Designing a minibinder against the 5'-deoxynucleotidase from Parcubacteria

Target, 5'-deoxynucleotidase (the sequence may be a single domain of it): MAKRDIDFLFEIGSLRNVPRAWQQVLTGKVQNISEHIFRTAMIGWIIAVAEKADVSKVIKMCLIHDIAESRVSDISFMHRDYVTRHEELAETHVFQDTILEKEARVLLEEYNNRKSLEAKIVKDADNMDCDLELKELARIGDSAAIGMQKDHRSTIRTKKLYTKTAKRMWDEIQKVDPNAWHQVLTNKWVKNNKAAK
Binder, 76-residue starting design: NVGGPEARRIRRRIAALKRLYRFLERYIDDNEGNGAENPELDDILAAARKARRTTDIQIYEAQQELRALEAAARRQ

Everything below, the structures as much as the verdicts on binding, is computed; nothing has been measured at the bench.

1. The first variant is D43Y + D56Y, with both replacements in the binder's helix 2. In the starting design, D43 forms a salt bridge with target K115. D56 hydrogen-bonds to target H86 and to the backbone of E88 and L89, and it packs against H86 and E88, although its negative charge lies close to that of E88. Binding affinity following D43Y + D56Y turns out far lower, by prediction, so the starting design remains the working design. Neither tyrosine is placed with confidence. A likely reason is that a bulky aromatic ring replaces a small acid at each site, but the pair cannot be separated here.

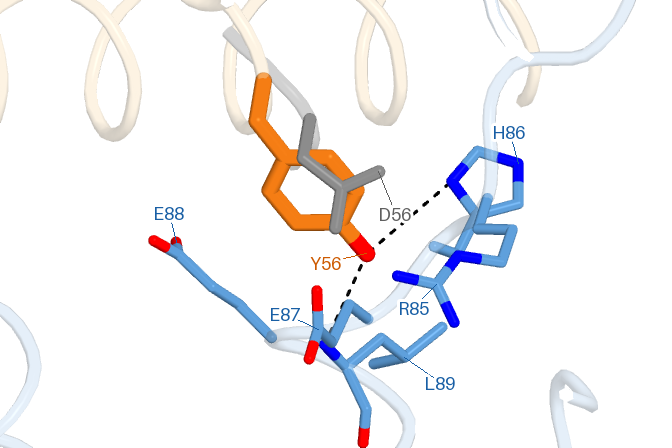
Close-up of D56Y, with the old side chain in gray, the new one in orange and target residues R85, H86, E87, E88 and L89 in blue. These views use one predicted model apiece and draw its polar contacts as dashes; some don't hold up in repeat predictions, and the text doesn't count them.

2. Next comes D56N, a single replacement at the same helix 2 position, where the aspartate has the contacts just described. Re: D56N on this binder, the model expects it to bind the target more tightly, and N56 is carried forward in the working design. The N56 side chain now hydrogen-bonds to the backbone of target R85, E87 and E88 and packs against E88. Nearby, binder Y21 exchanges its contacts with E88 for packing on T84 and a hydrogen bond to E87, while R49 loses its hydrogen bond to the backbone of N112. Asparagine is nearly the same size as aspartate but neutral, so it probably keeps the hydrogen bonding and removes the repulsion from E88.

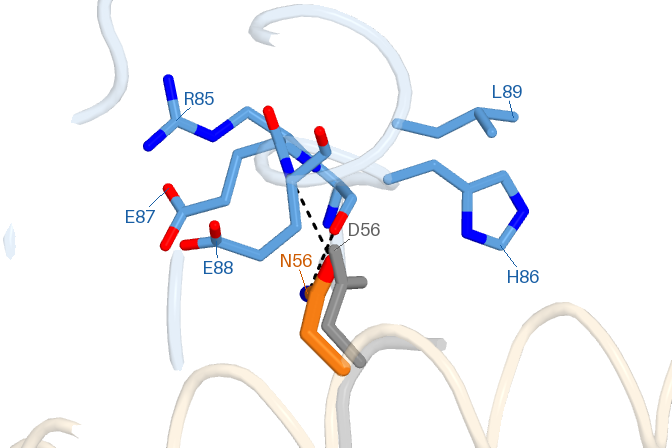
Close-up of D56N with target residues R85, H86, E87, E88 and L89.

3. A36S changes a small loop residue of the binder that makes only slight contact with target Y162. The A36S variant is predicted to bind the target about as well, and the working design stays as it was. S36 touches Y162 just as lightly. One added hydroxyl on a side chain this small probably has little to act on.

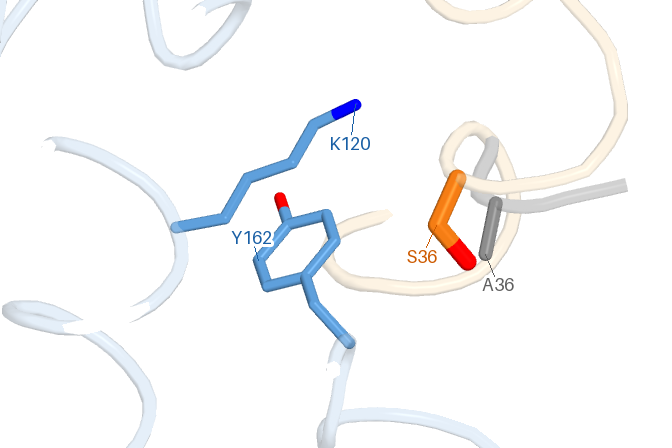
Close-up of A36S with target residues K120 and Y162.

4. R49E reverses a charge in helix 2. R49 packs on target R114 despite their like charges, and it hydrogen-bonds to Y162. With R49E, the binder likely ranks alongside the working design, which is retained. E49 packs on N112 instead, binder R52 gains salt bridges with target E87 and E88, and binder E32 loses its hydrogen bond to Y162. Relief of the repulsion near R114 may offset the lost contacts.

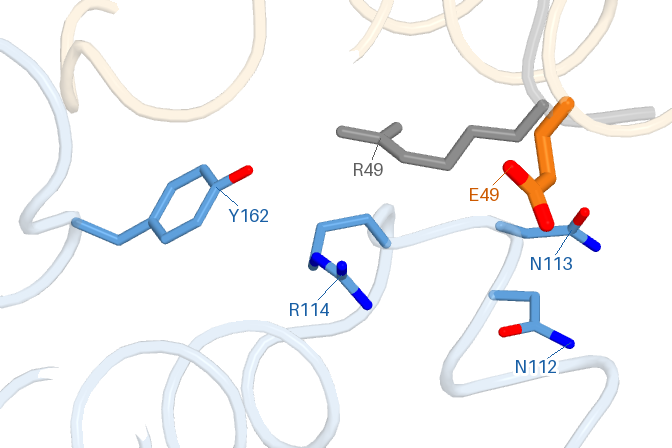
Close-up of R49E with target residues N112, N113, R114 and Y162.

5. K18L + E32W pairs a helix 1 replacement with one in the loop. K18 only grazes target T84. E32 does much more: it forms a salt bridge with R114, packs on K123 and Y162, and hydrogen-bonds to Y162. Predicted affinity following K18L + E32W turns out much lower, and the working design is kept. L18 packs on T84, and W32 packs on K123, K160 and Y162, with its backbone hydrogen-bonded to K160. Binder D29 gains a salt bridge with R80, but Y21 loses its hydrogen bond to E87 and R22 its contacts with F77. Tryptophan has surface but no negative charge for this basic patch, which may explain the drop, though K18L could contribute.

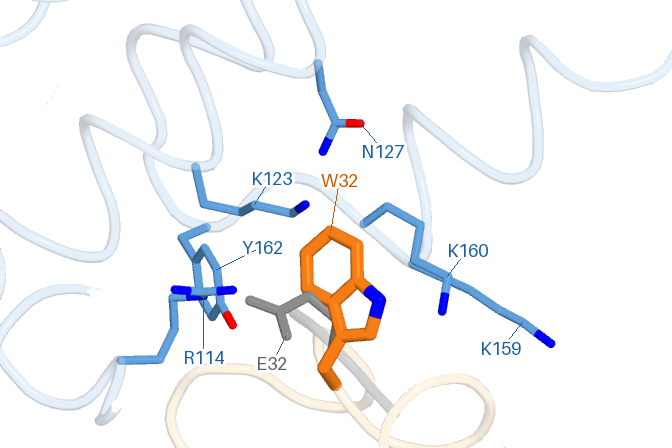
Close-up of E32W with target residues R114, K123, N127, K159, K160 and Y162.

6. E32K + Y60W returns to the loop glutamate, with its contacts to R114, K123 and Y162, and adds a helix 2 replacement at Y60, which packs on target H86 and L89. Re: E32K + Y60W on this binder, the prediction is that it binds the target far more loosely, so the working design does not change. Neither new side chain has a reliable position in the model. A lysine facing R114 and K123 would probably be repelled, but how much Y60W matters remains open.

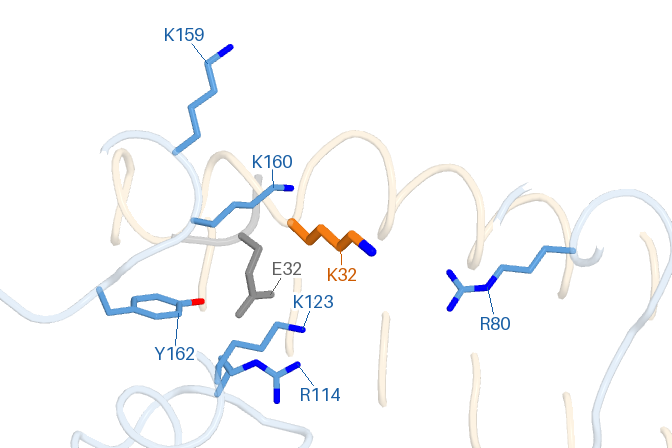
Close-up of E32K with target residues R80, R114, K123, K159, K160 and Y162.

7. N56Y tests position 56 alone. N56 hydrogen-bonds through its side chain to the backbone of target R85, E87 and E88, and packs on E88. The N56Y variant is predicted to bind the target far worse, and N56 stays. Y56 cannot be placed confidently. The likely cause is size: tyrosine is much larger than the compact amide it replaces. With no second replacement involved, this result also makes D56Y a plausible contributor to the first variant's poor showing.

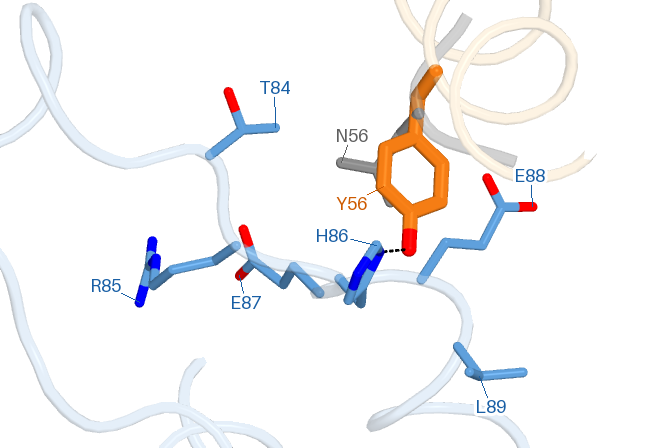
Close-up of N56Y with target residues T84, R85, H86, E87, E88 and L89.

8. E25T + E32Q removes two acids. E25, in helix 1, forms a salt bridge with target R80 while sitting near the like charge of E87; E32 has its usual contacts with R114, K123 and Y162. With E25T + E32Q, the binder likely ranks below the working design, which is retained. T25 makes only slight contact with R80, and Q32 packs on K160. Binder R22 also loses its contacts with F77 and its packing on R80. The loss of negative charge opposite target arginines is a reasonable explanation, though the two sites cannot be told apart.

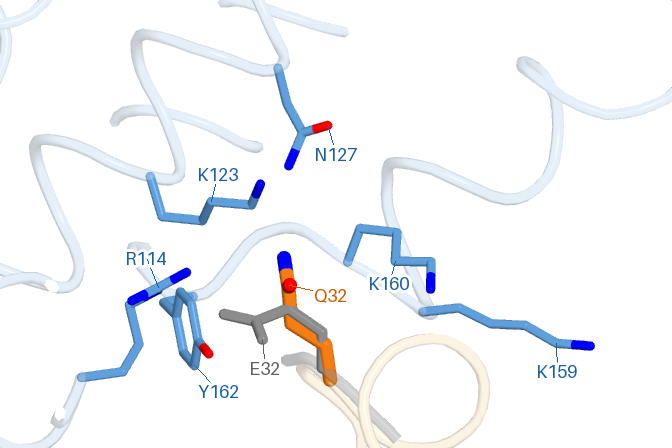
Close-up of E32Q with target residues R114, K123, N127, K159, K160 and Y162.

9. R22L + E32D combines a helix 1 replacement with a shorter acid in the loop. R22 forms a salt bridge with target D81, hydrogen-bonds to the backbone of F77, and packs on F77, R80 and D81. Predicted affinity following R22L + E32D turns out lower, and the working design stands. L22 barely reaches R80 and D81. D32 preserves the salt bridge with R114 and the hydrogen bond to Y162, but not the packing on K123 and Y162. Binder D29 trades its salt bridge with K160 for one with R80. Leucine cannot pair with D81, which probably matters, although E32D may also have a cost.

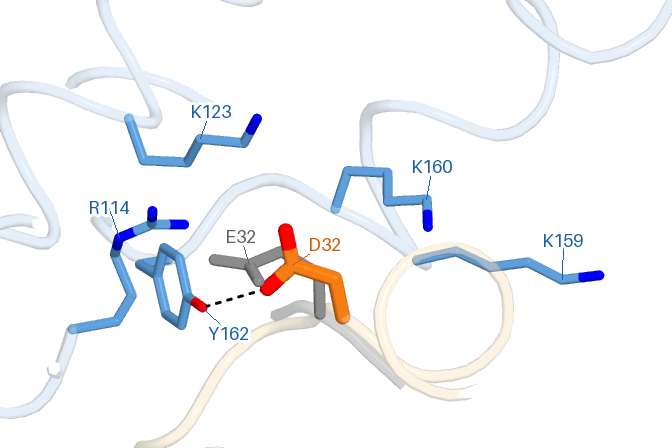
Close-up of E32D with target residues R114, K123, K159, K160 and Y162.

10. E32Q + Q63N joins the loop replacement to one in helix 2, where Q63 hydrogen-bonds to target H86. Re: E32Q + Q63N on this binder, it is expected to bind the target far more loosely, and the working design is unchanged. Q32 makes only slight contacts with its basic surroundings, and N63 has no lasting contact. N56 and I59 move onto H86, while Y21 loses its hydrogen bond to E87 and R22 its contacts with F77. Glutamine lacks the charge for R114, and the shorter N63 may fall short of H86; their shares are unknown.

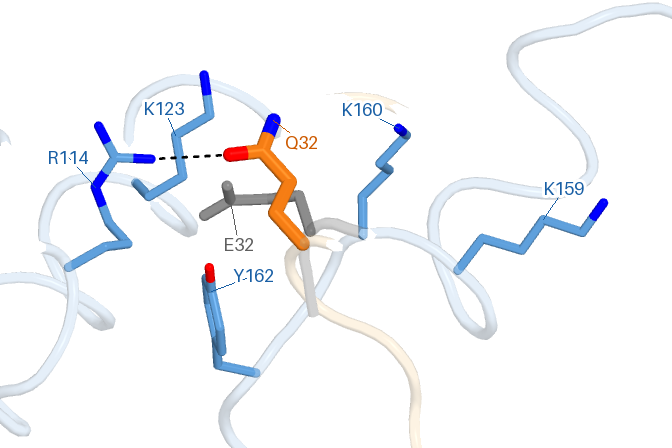
Close-up of E32Q, here made alongside Q63N, with target residues R114, K123, K159, K160 and Y162.

11. R22A + D30Q involves two helix 1 residues: R22, with its contacts to F77, R80 and D81, and D30, which only brushes target K160. The R22A + D30Q variant is predicted to bind the target worse, so neither replacement is kept. Neither A22 nor Q30 holds a lasting contact, though binder R49 gains a hydrogen bond to the backbone of N113. Alanine is too small and uncharged to replace the arginine, the likelier source of the loss given how little D30 touches.

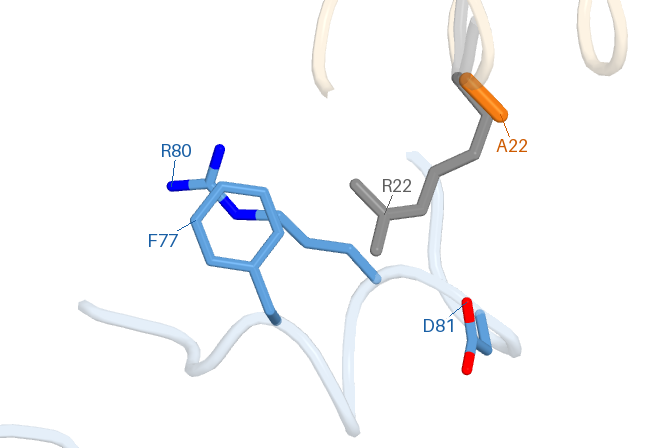
Close-up of R22A with target residues F77, R80 and D81.

12. D30Q + R49I repeats the helix 1 replacement and puts a hydrophobic residue at R49, which packs on target R114 and hydrogen-bonds to Y162. With D30Q + R49I, the binder likely ranks below the working design, which carries on. I49 packs on N112 and R114, Q30 has no steady partner, and binder R53 gains a salt bridge with E91. The contacts do not settle the cause, since R49E also gives up the Y162 hydrogen bond without a predicted penalty.

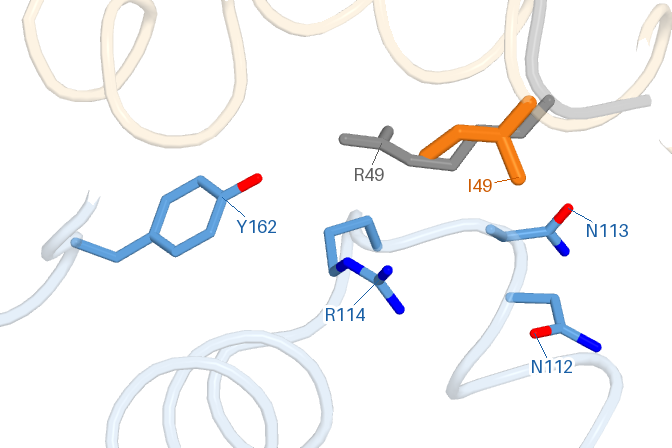
Close-up of R49I with target residues N112, N113, R114 and Y162.

13. R53K is a conservative replacement in helix 2, where R53 packs on target E88. Predicted affinity following R53K turns out essentially unchanged, and R53 remains. K53 packs on E88 as well. Both side chains are long and positive, which suits an acidic neighbor.

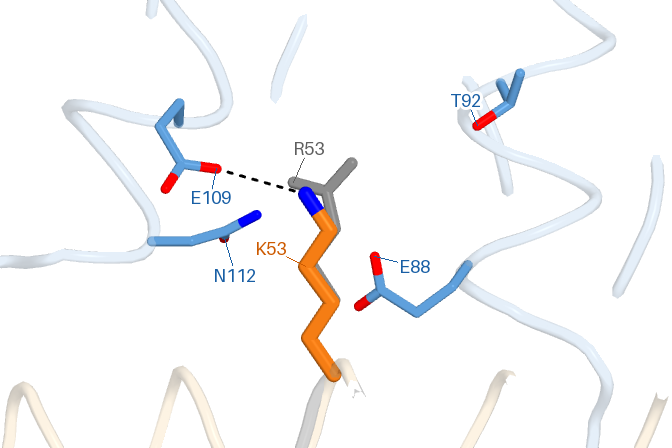
Close-up of R53K with target residues E88, T92, E109 and N112.

14. N34R + R52K pairs a loop replacement with one in helix 2. N34 makes slight contact with target T158 and K159, and R52 has no steady contact. Re: N34R + R52K on this binder, it is predicted to bind the target more tightly, and both replacements join N56 in the working design. K52 forms a salt bridge with E87, and binder D42 gains one with K115, while R34 sits near the like charge of K159. The new salt bridges are the more plausible source of the gain, but the contribution of each replacement is not isolated.

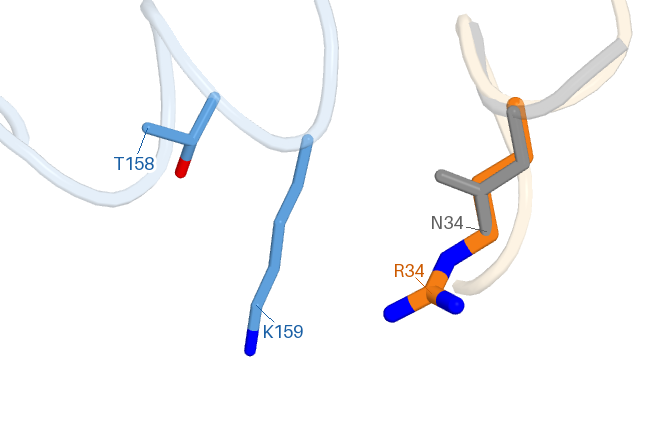
Close-up of N34R with target residues T158 and K159.

15. E25I + D43S removes an acid from each helix: E25, paired with target R80, and D43, paired with K115. The E25I + D43S variant is predicted to bind the target worse, and the working design holds. I25 packs on F77 and R80, S43 just grazes K115, and binder R22 loses its contacts with F77 and R80. Losing two negative charges opposite basic residues probably outweighs the added packing.

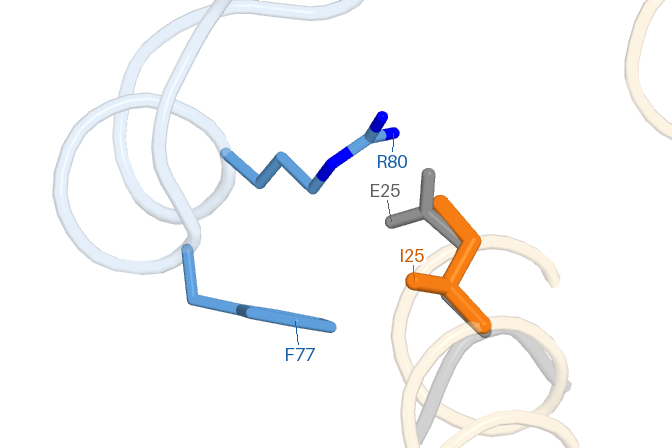
Close-up of E25I with target residues F77 and R80.

16. G33Q + I59Q changes a loop glycine whose backbone hydrogen-bonds to target Y162, and a helix 2 isoleucine that lightly touches T84 and H86. With G33Q + I59Q, the binder likely ranks far below the working design, so neither replacement is adopted. Both glutamines lack a confident position. A side chain where glycine had none may disturb the loop, but I59Q could be equally responsible.

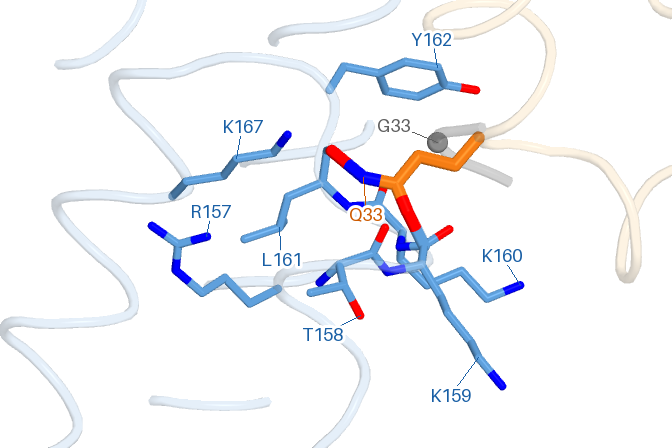
Close-up of G33Q with target residues R157, T158, K159, K160, L161, Y162 and K167.

The best design overall is therefore the starting sequence with D56N + N34R + R52K, and it is predicted to bind far better than the start.

Final binder sequence: NVGGPEARRIRRRIAALKRLYRFLERYIDDNEGRGAENPELDDILAAARKAKRTTNIQIYEAQQELRALEAAARRQ

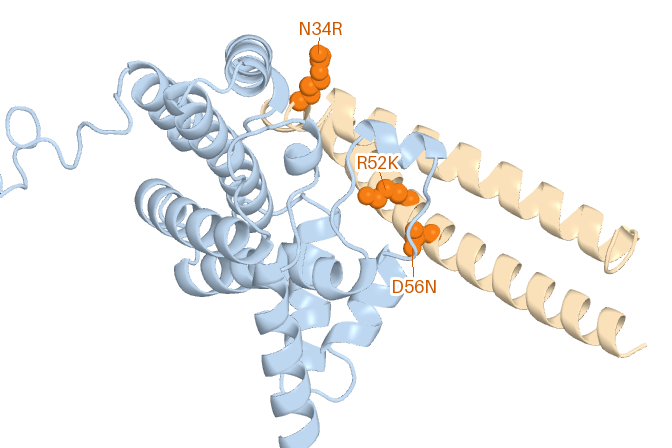
The whole final complex, with the target in pale blue, the binder in pale orange and the side chains that differ from the start as orange spheres.

For this target, the predictions favor a binder that matches charge across a mixed surface. Opposite the basic residues R80, K115, K120 and R114, they favor acids: E25, D42, D43 and E32 on the binder. Every replacement tried at E25, D43 or E32 scores worse, even the shorter aspartate at 32, but always alongside another replacement, so the cost of each is uncertain. Opposite the acidic stretch around D81, E87 and E88, long positive side chains suit: R22, K52, and either arginine or lysine at 53. Both uncharged replacements at R22 lose ground, again in pairs.

Position 56 gives the clearest lesson. It wants a small, neutral side chain that can hydrogen-bond to the target's backbone; asparagine is predicted to improve on aspartate, and tyrosine alone is strongly disfavored. Nearby, Y60 and Q63 are best left to meet H86, and G33 to keep its backbone contact with Y162, though these rest on paired replacements. Position 36 tolerates serine, and position 49 tolerates a reversed charge. What to avoid is bulk at 56, positive charge at 32, and trading the acids that face basic residues for neutral or greasy side chains, even when these pack well.